Researcher: The target is a MarR family transcriptional regulator from Microbacteriaceae. Its sequence is MTHERDPGQVLTELINEVFRANGAFLAAGNHLTSAAGLTAAKLQVLGFIRRGPVTVASLARSRGLSRQSVQEAANRLIADGLVEREENPDDGRAPLLRITAEGWRAFRATEPARDAWANQTARSVNVADIETTITVLRTLRDTISDGRPSRGQSERTIARQTPTVRP

The starting design, an 85-residue minibinder, is MSAKDLSPFELREAMDALFAKYGASPEVIRAAKRVHYRVVENLPDGDTDEDIYRKIAAAIKRWLDANPGIDPALAAAFRELFKDL

Predicted starting complex, target first:
């Protein structure tokens, strides 16, 4: 029976490394997008919206961001002419965000640099290790979310259930 | 030209052009838009763009099947747009 390290201490190390990695990823994203007049935050919002129209609430949920930060990024993108509001057929109080032609061009302008960076950066690690890391982080995120207080869920325009453990 | 060859912006423009070409009613346009956004709203994390387009195509095809009163020419044009998905 081998017990190399305390699991709580290992988790703490992981959490600290996630914070450092997040800073590094944001810095890389800002650098890769600066020629297109974007930031990493704007790129994340555009990247999700480009798949089709979504509400602020849905985007915030899918990205693990606060509704306020997503709304602020969306407002800036709308002011820049990169995103526009569209009528939501299910709820007139929750407009859909839609990418514009200018937004699509700005997103596409970052694509070659982003793809080159991702492919080069991924060479430092095994793909299997990346896949394991994704699974571990998803499991931790789901565990933490399942224990969260039930704040504001009944106050939201559209309520969502906390997902069960994913396969 | 098939939907899988279009960017997300171009796909939406192609759908809007079909609505205009066949004089789709506001209610038909609203229903089709609802189908599209509901797919996007519920996308799982790992989907590729092709996975997403296949889900949109399947949802539109089901909607057309469930609504035989939609202009047959418009319905055929949508099926042609999504033919390779």
């Amino acid at each position: 029976m081998t017990h190399e390290r305390d699991p709580g201490q290992v988790l703490t190390e992981l959490i600290n490394e996630v914070f450092r990695a997040n800073g590094a990823f944001l810095a890389a994203g800002n650098h890769l997008t600066s020629a297109a007049g974007l930031t990493a935050a704007k790129l994340q919002v555009l990247g999700f919206i480009r798949r089709g129209p979504v509400t602020v609430a849905s985007l915030a949920r899918s990205r693990g961001l606060s509704r306020q930060s997503v709304q602020e990024a969306a407002n800036r993108l709308i002011a820049d002419g990169l995103v526009e509001r569209e009528e939501n057929p299910d709820d007139g109080r929750a407009p859909l965000l839609r990418i514009t032609a200018e937004g699509w061009r700005a997103f596409r302008a970052t694509e070659p640099a982003r793809d080159a960076w991702a492919n080069q950066t991924a060479r430092s690690v095994n793909v299997a290790d990346i896949e394991t890391t994704i699974t571990v982080l998803r499991t931790l995120r789901d565990t933490i979310s399942d224990g969260r207080p039930s704040r504001g869920q009944s106050e939201r325009t559209i309520a969502r259930q906390t997902p069960t453990v994913r396969p | 030209m098939s939907a899988k060859d279009l960017s997300p912006f171009e796909l939406r423009e192609a759908m809007d052009a079909l609505f205009a070409k066949y004089g789709a009613s506001p209610e038909v346009i609203r229903a089709a838009k609802r189908v599209h956004y509901r797919v996007v709203e519920n996308l799982p994390d790992g989907d590729t763009d092709e996975d997403i387009y296949r889900k949109i195509a399947a949802a539109i095809k089901r909607w057309l099947d469930a609504n035989p009163g939609i202009d047959p020419a418009l319905a055929a044009a949508f099926r042609e747009l999504f033919k390779d998905l």

What is the site like?

Modeller: It spans helices, strands and loops. The target offers basic Arg50, Arg51 and Arg98, acidic Glu86, Glu87 and Asp90, and a packing surface around Trp104. Every structure and binding outcome here is predicted rather than measured. Each candidate modifies the best design so far, the reference, and replaces it only if predicted to be better.

Researcher: What does arginine 79 to glutamate do?

Modeller: Predicted affinity is about unchanged. This position in binder helix 4 makes no lasting target contact with either charge.

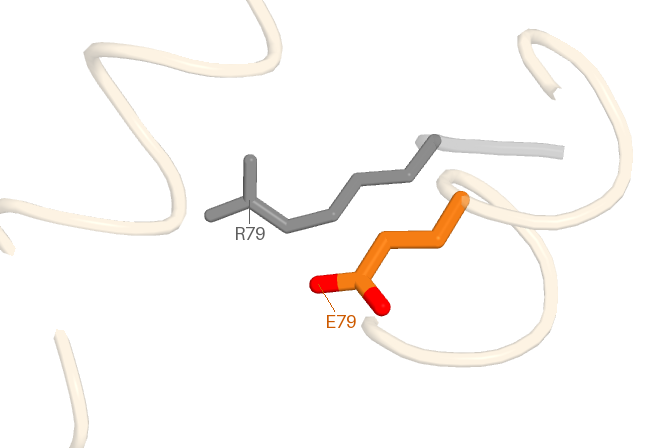
Arginine 79 to glutamate, old side chain gray and new orange, with no target residue near enough to appear in blue. The close-ups each come from a single predicted structure, whose polar contacts are dashed; the description keeps to bonds found in a majority of the models.

Researcher: And alanine 3 to serine with lysine 61 to leucine?

Modeller: That candidate is predicted to bind more tightly and becomes the reference. Neither position holds a target contact, so the cause is unclear. Elsewhere, binder Pro8 shifts from target Trp104 to Arg51, and binder His36 settles against target Gly52 and Pro53.

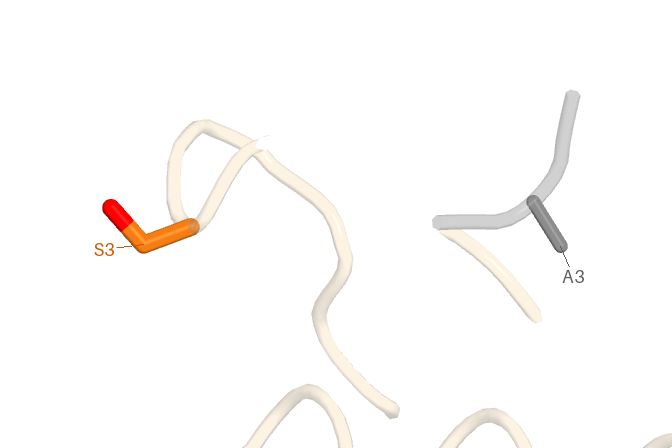
Alanine 3 to serine, with the old binder overlaid on the new pose.

Researcher: Arginine 38 to histidine with glutamate 41 to threonine?

Modeller: No real change in affinity is expected. In helix 2, His38 replaces a salt bridge to target Asp90 with a hydrogen bond, while position 41 still only grazes the target.

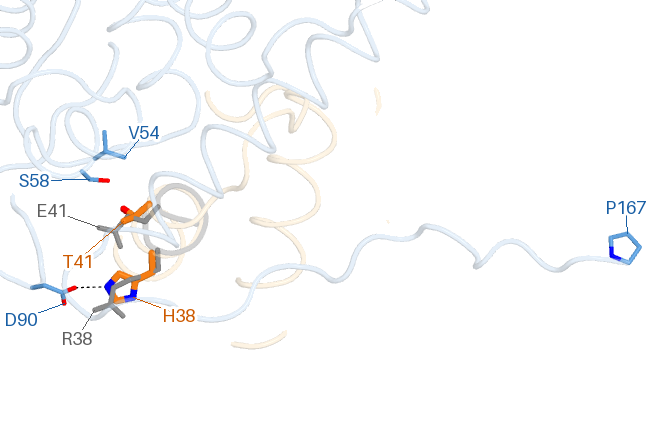
Arginine 38 to histidine and glutamate 41 to threonine, with target Val54, Ser58 and Asp90.

Researcher: What about proline 44 to glutamate with leucine 61 to arginine?

Modeller: Binding is predicted to stay much the same. Loop residue 44 goes from brushing target Arg51 to a backbone hydrogen bond with it, but binder Val40 loses its packing there. Position 61 stays out of contact.

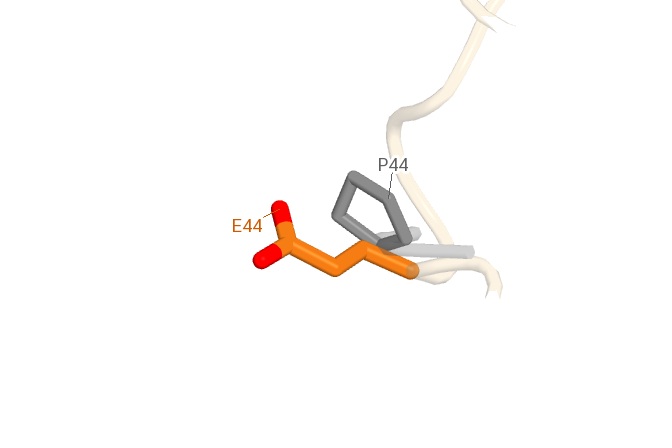
Proline 44 to glutamate, with no target residue close enough to draw.

Researcher: Arginine 12 to tyrosine?

Modeller: It is expected neither to help nor to hurt, so Arg12 stays. In helix 1, tyrosine removes a positive charge beside target Arg98 and adds packing against Pro53 and Glu86, but trades the Glu86 salt bridge for a hydrogen bond. These effects may cancel.

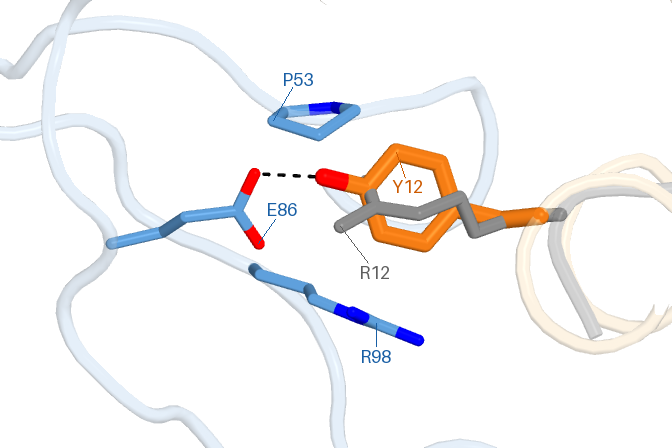
Arginine 12 to tyrosine, with target Pro53, Glu86 and Arg98.

Researcher: Arginine 34 to tyrosine with valine 40 to aspartate?

Modeller: This is expected to be a far weaker binder, with no reliable placement on the target. In helix 2, Arg34 pairs with target Asp90, and Val40 rests against target Arg51, Gly52 and Val54. Losing the salt bridge or burying a charge could each be responsible.

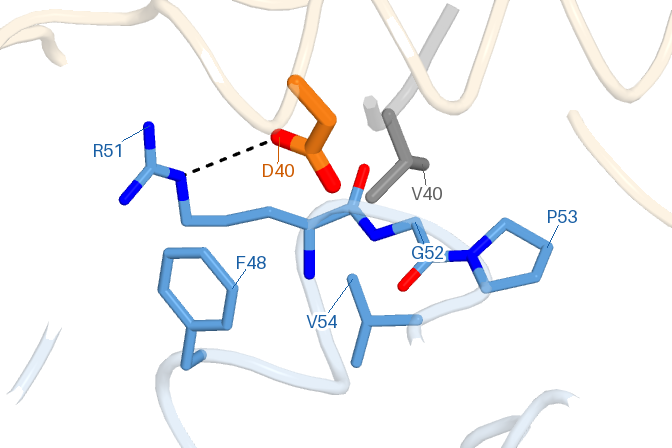
Valine 40 to aspartate, with target Arg51, Gly52, Pro53 and Val54.

Researcher: Phenylalanine 9 to leucine with aspartate 49 to valine?

Modeller: The pair is expected to reduce affinity sharply, and the binding arrangement becomes uncertain. It removes both the ring lying against target Ile99, Thr100, Ala101 and Trp104 and helix 3's salt bridge to target Arg50. This candidate alone cannot separate the two.

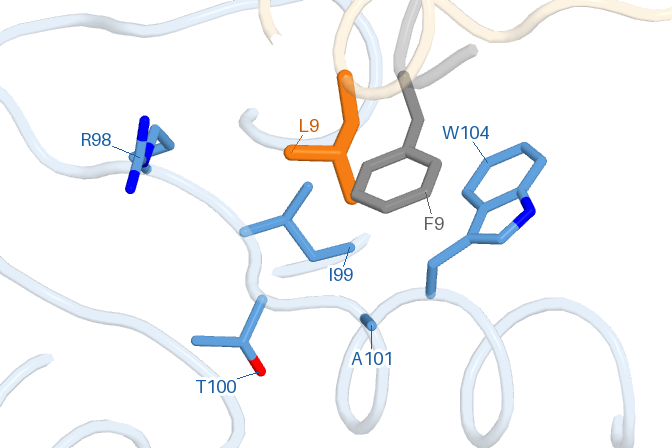
Phenylalanine 9 to leucine, with target Ile99, Thr100, Ala101 and Trp104.

Researcher: How about serine 7 to asparagine with aspartate 49 to serine?

Modeller: Predicted binding holds about level. Loop residue 7 still leans on target Trp104, while Ser49 gives up the bridge to target Arg50. That bridge therefore seems dispensable, pointing to Leu9, or valine specifically at 49, in the previous candidate.

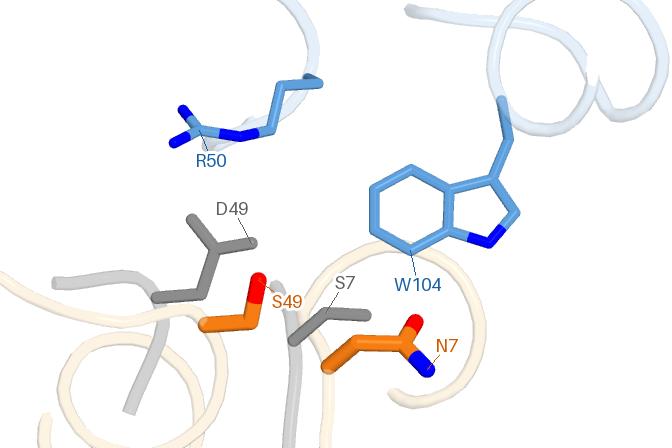
Aspartate 49 to serine and serine 7 to asparagine, with target Arg50 and Trp104.

Researcher: Arginine 12 to tyrosine with proline 26 to arginine?

Modeller: Together they are expected to enhance affinity, and both enter the reference. Tyr12 repeats its earlier contacts. In helix 2, position 26, previously unengaged, forms a salt bridge with target Glu87, as does binder Arg30. Since Tyr12 alone is neutral, Arg26 appears to make the difference, at least alongside it.

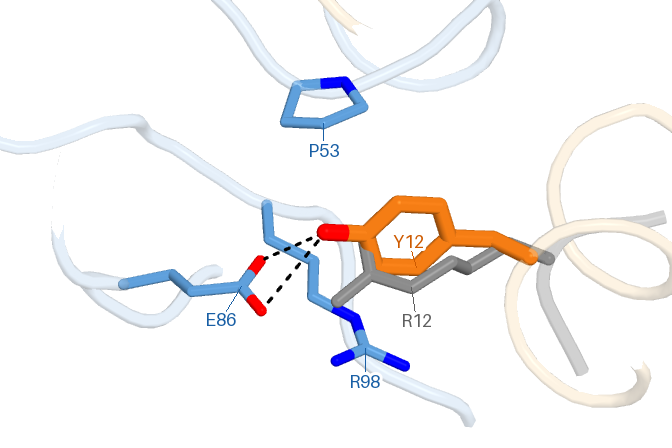
Arginine 12 to tyrosine, beside target Pro53, Glu86 and Arg98.

Researcher: Glutamate 13 to tyrosine?

Modeller: That candidate is predicted to bind more weakly. In helix 1, tyrosine lies against target Arg98 and hydrogen bonds to it and the Ile99 backbone, but the Arg98 salt bridge disappears. Charge pairing seems worth more here.

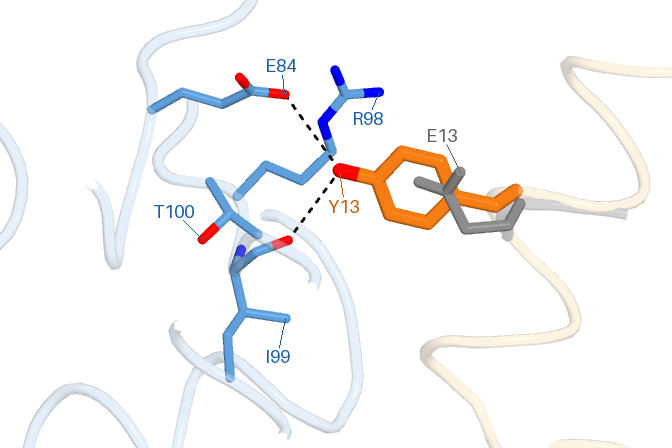
Glutamate 13 to tyrosine, with target Glu84, Arg98, Ile99 and Thr100.

Researcher: And leucine 43 to aspartate?

Modeller: The substitution is expected to hurt. This loop residue gains a salt bridge to target Arg51 but loses its packing and backbone hydrogen bond there. Arginine has a long nonpolar stem, which leucine probably covers better.

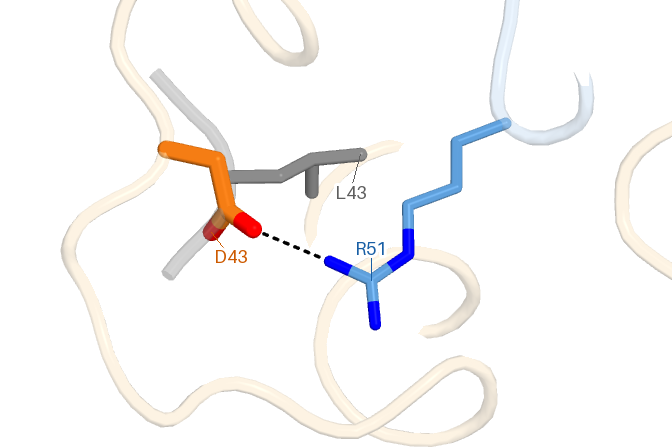
Leucine 43 to aspartate, with target Arg51.

Researcher: Phenylalanine 9 to leucine with arginine 26 to histidine?

Modeller: Weaker binding is predicted. Of phenylalanine's target partners, Leu9 keeps only Trp104, and His26 scarcely reaches target Glu87, losing that salt bridge. Either loss could matter.

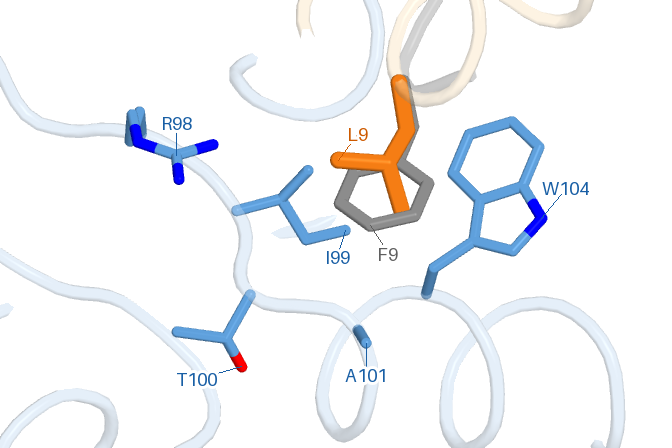
Phenylalanine 9 to leucine, with target Arg98 through Ala101 and Trp104.

Researcher: Phenylalanine 9 to methionine with tyrosine 12 to isoleucine?

Modeller: This one is predicted to bind far more weakly. Met9 keeps most of the ring's contacts but loses target Ile99. Ile12 keeps target Arg98 but loses Pro53 and Glu86, hydrogen bond included. Flat aromatic rings may fit this surface better, though neither substitution is isolated.

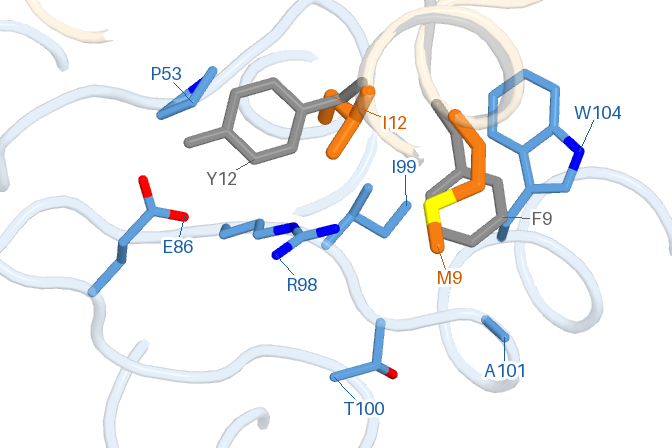
Phenylalanine 9 to methionine and tyrosine 12 to isoleucine, with target Pro53, Glu86, Arg98 and Trp104.

Researcher: What does aspartate 45 to tyrosine do?

Modeller: Expected affinity hardly moves. This loop residue only skims target Arg51, and tyrosine adds just a glancing contact with target Arg63.

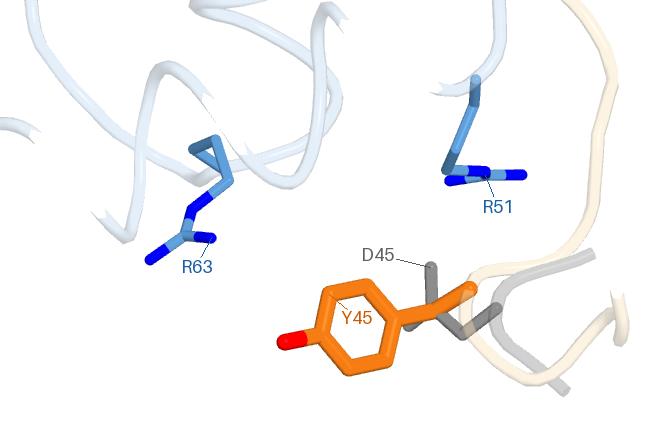
Aspartate 45 to tyrosine, with target Arg51 and Arg63.

Researcher: Proline 44 to aspartate?

Modeller: The candidate is expected to be a stronger binder and becomes the reference. The backbone hydrogen bond to target Arg51, already present with proline in the outgoing reference, persists, and binder Asp45 gains a salt bridge to target Arg63. A more flexible, more acidic loop may suit these arginines, although the earlier glutamate, paired with Arg61 in a different binder background, shows no gain.

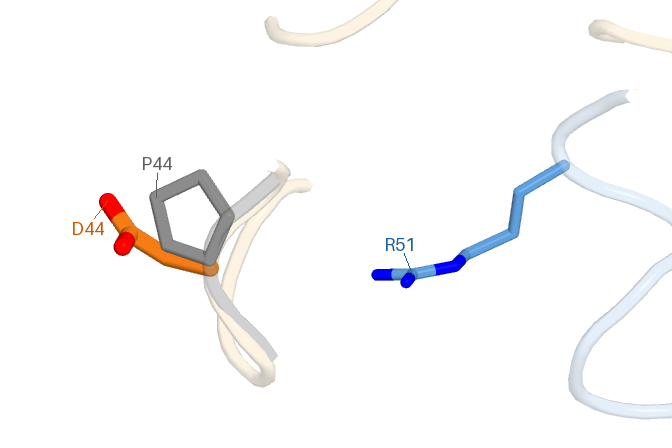
Proline 44 to aspartate, with target Arg51.

Researcher: Proline 8 to alanine?

Modeller: It is predicted to bind about equally well. At the start of helix 1, alanine keeps contact with target Arg51 and loses Arg50, apparently at little cost.

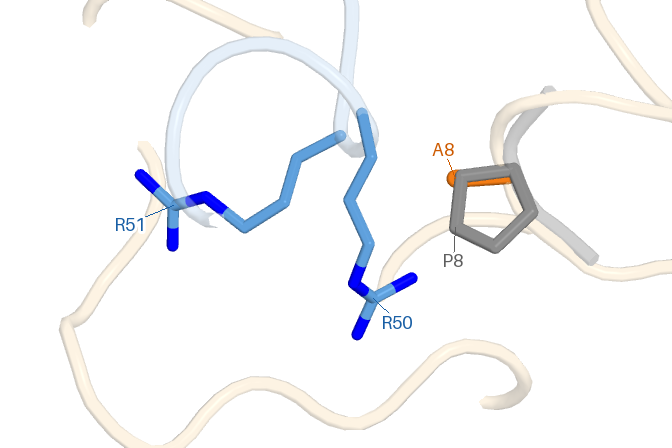
Proline 8 to alanine, with target Arg50 and Arg51.

Researcher: Serine 7 to tryptophan?

Modeller: That is expected to hurt badly. Both side chains rest on target Trp104, so the local contact does not explain it. The bulk may shift the binder, since its Arg34 loses a hydrogen bond to the target Pro89 backbone and its Tyr37 leaves target Val54.

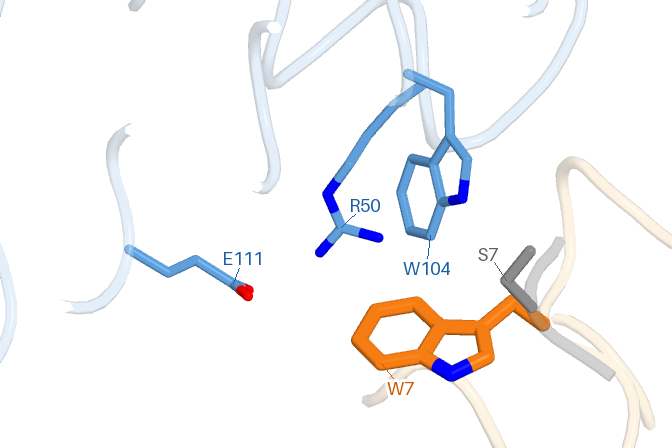
Serine 7 to tryptophan, with target Arg50, Trp104 and Glu111.

Researcher: Which design is best overall?

Modeller: The reference carrying Ser3, Tyr12, Arg26, Asp44 and Leu61. It is predicted to bind far more tightly than the start, with a confidently modelled interface. Its sequence is MSSKDLSPFELYEAMDALFAKYGASREVIRAAKRVHYRVVENLDDGDTDEDIYRKIAAAILRWLDANPGIDPALAAAFRELFKDL

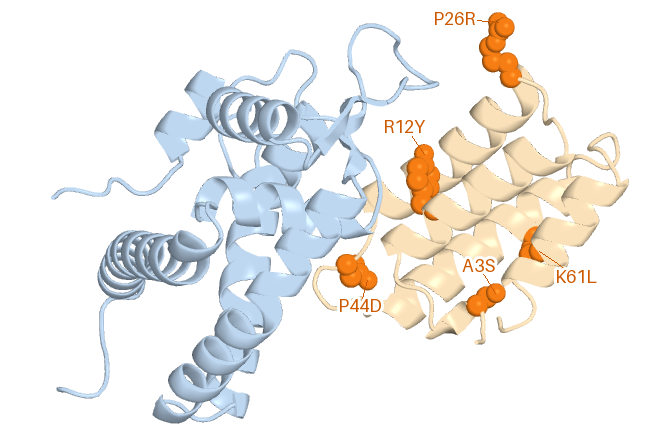
The final complex, target pale blue and binder pale orange, with side chains that differ from the start as orange spheres.

Researcher: What does this target want from a binder?

Modeller: The predictions favor aromatic rings on helix 1, with Phe9 against target Ile99 to Ala101 and Trp104, and Tyr12 against target Pro53, Glu86 and Arg98, though arginine also serves at 12. Acidic Glu13 and Asp16 pair with target Arg98.

On helix 2, they favor basic residues at 30, 33, 34 and 38 facing target Glu86, Glu87 and Asp90, with histidine tolerated at 38. Binder Arg26 seems useful too, although its salt bridge is not evident in the final complex. Around target Arg51, they favor nonpolar Val40 and Leu43, followed by acidic loop residues at 44 and 45.

They disfavor tryptophan at 7, tyrosine in place of Glu13, and aspartate at 43. Replacing Phe9 with a nonaromatic residue, or introducing Ile12, Tyr34 or Asp40, also looks risky, though that evidence comes only from paired substitutions.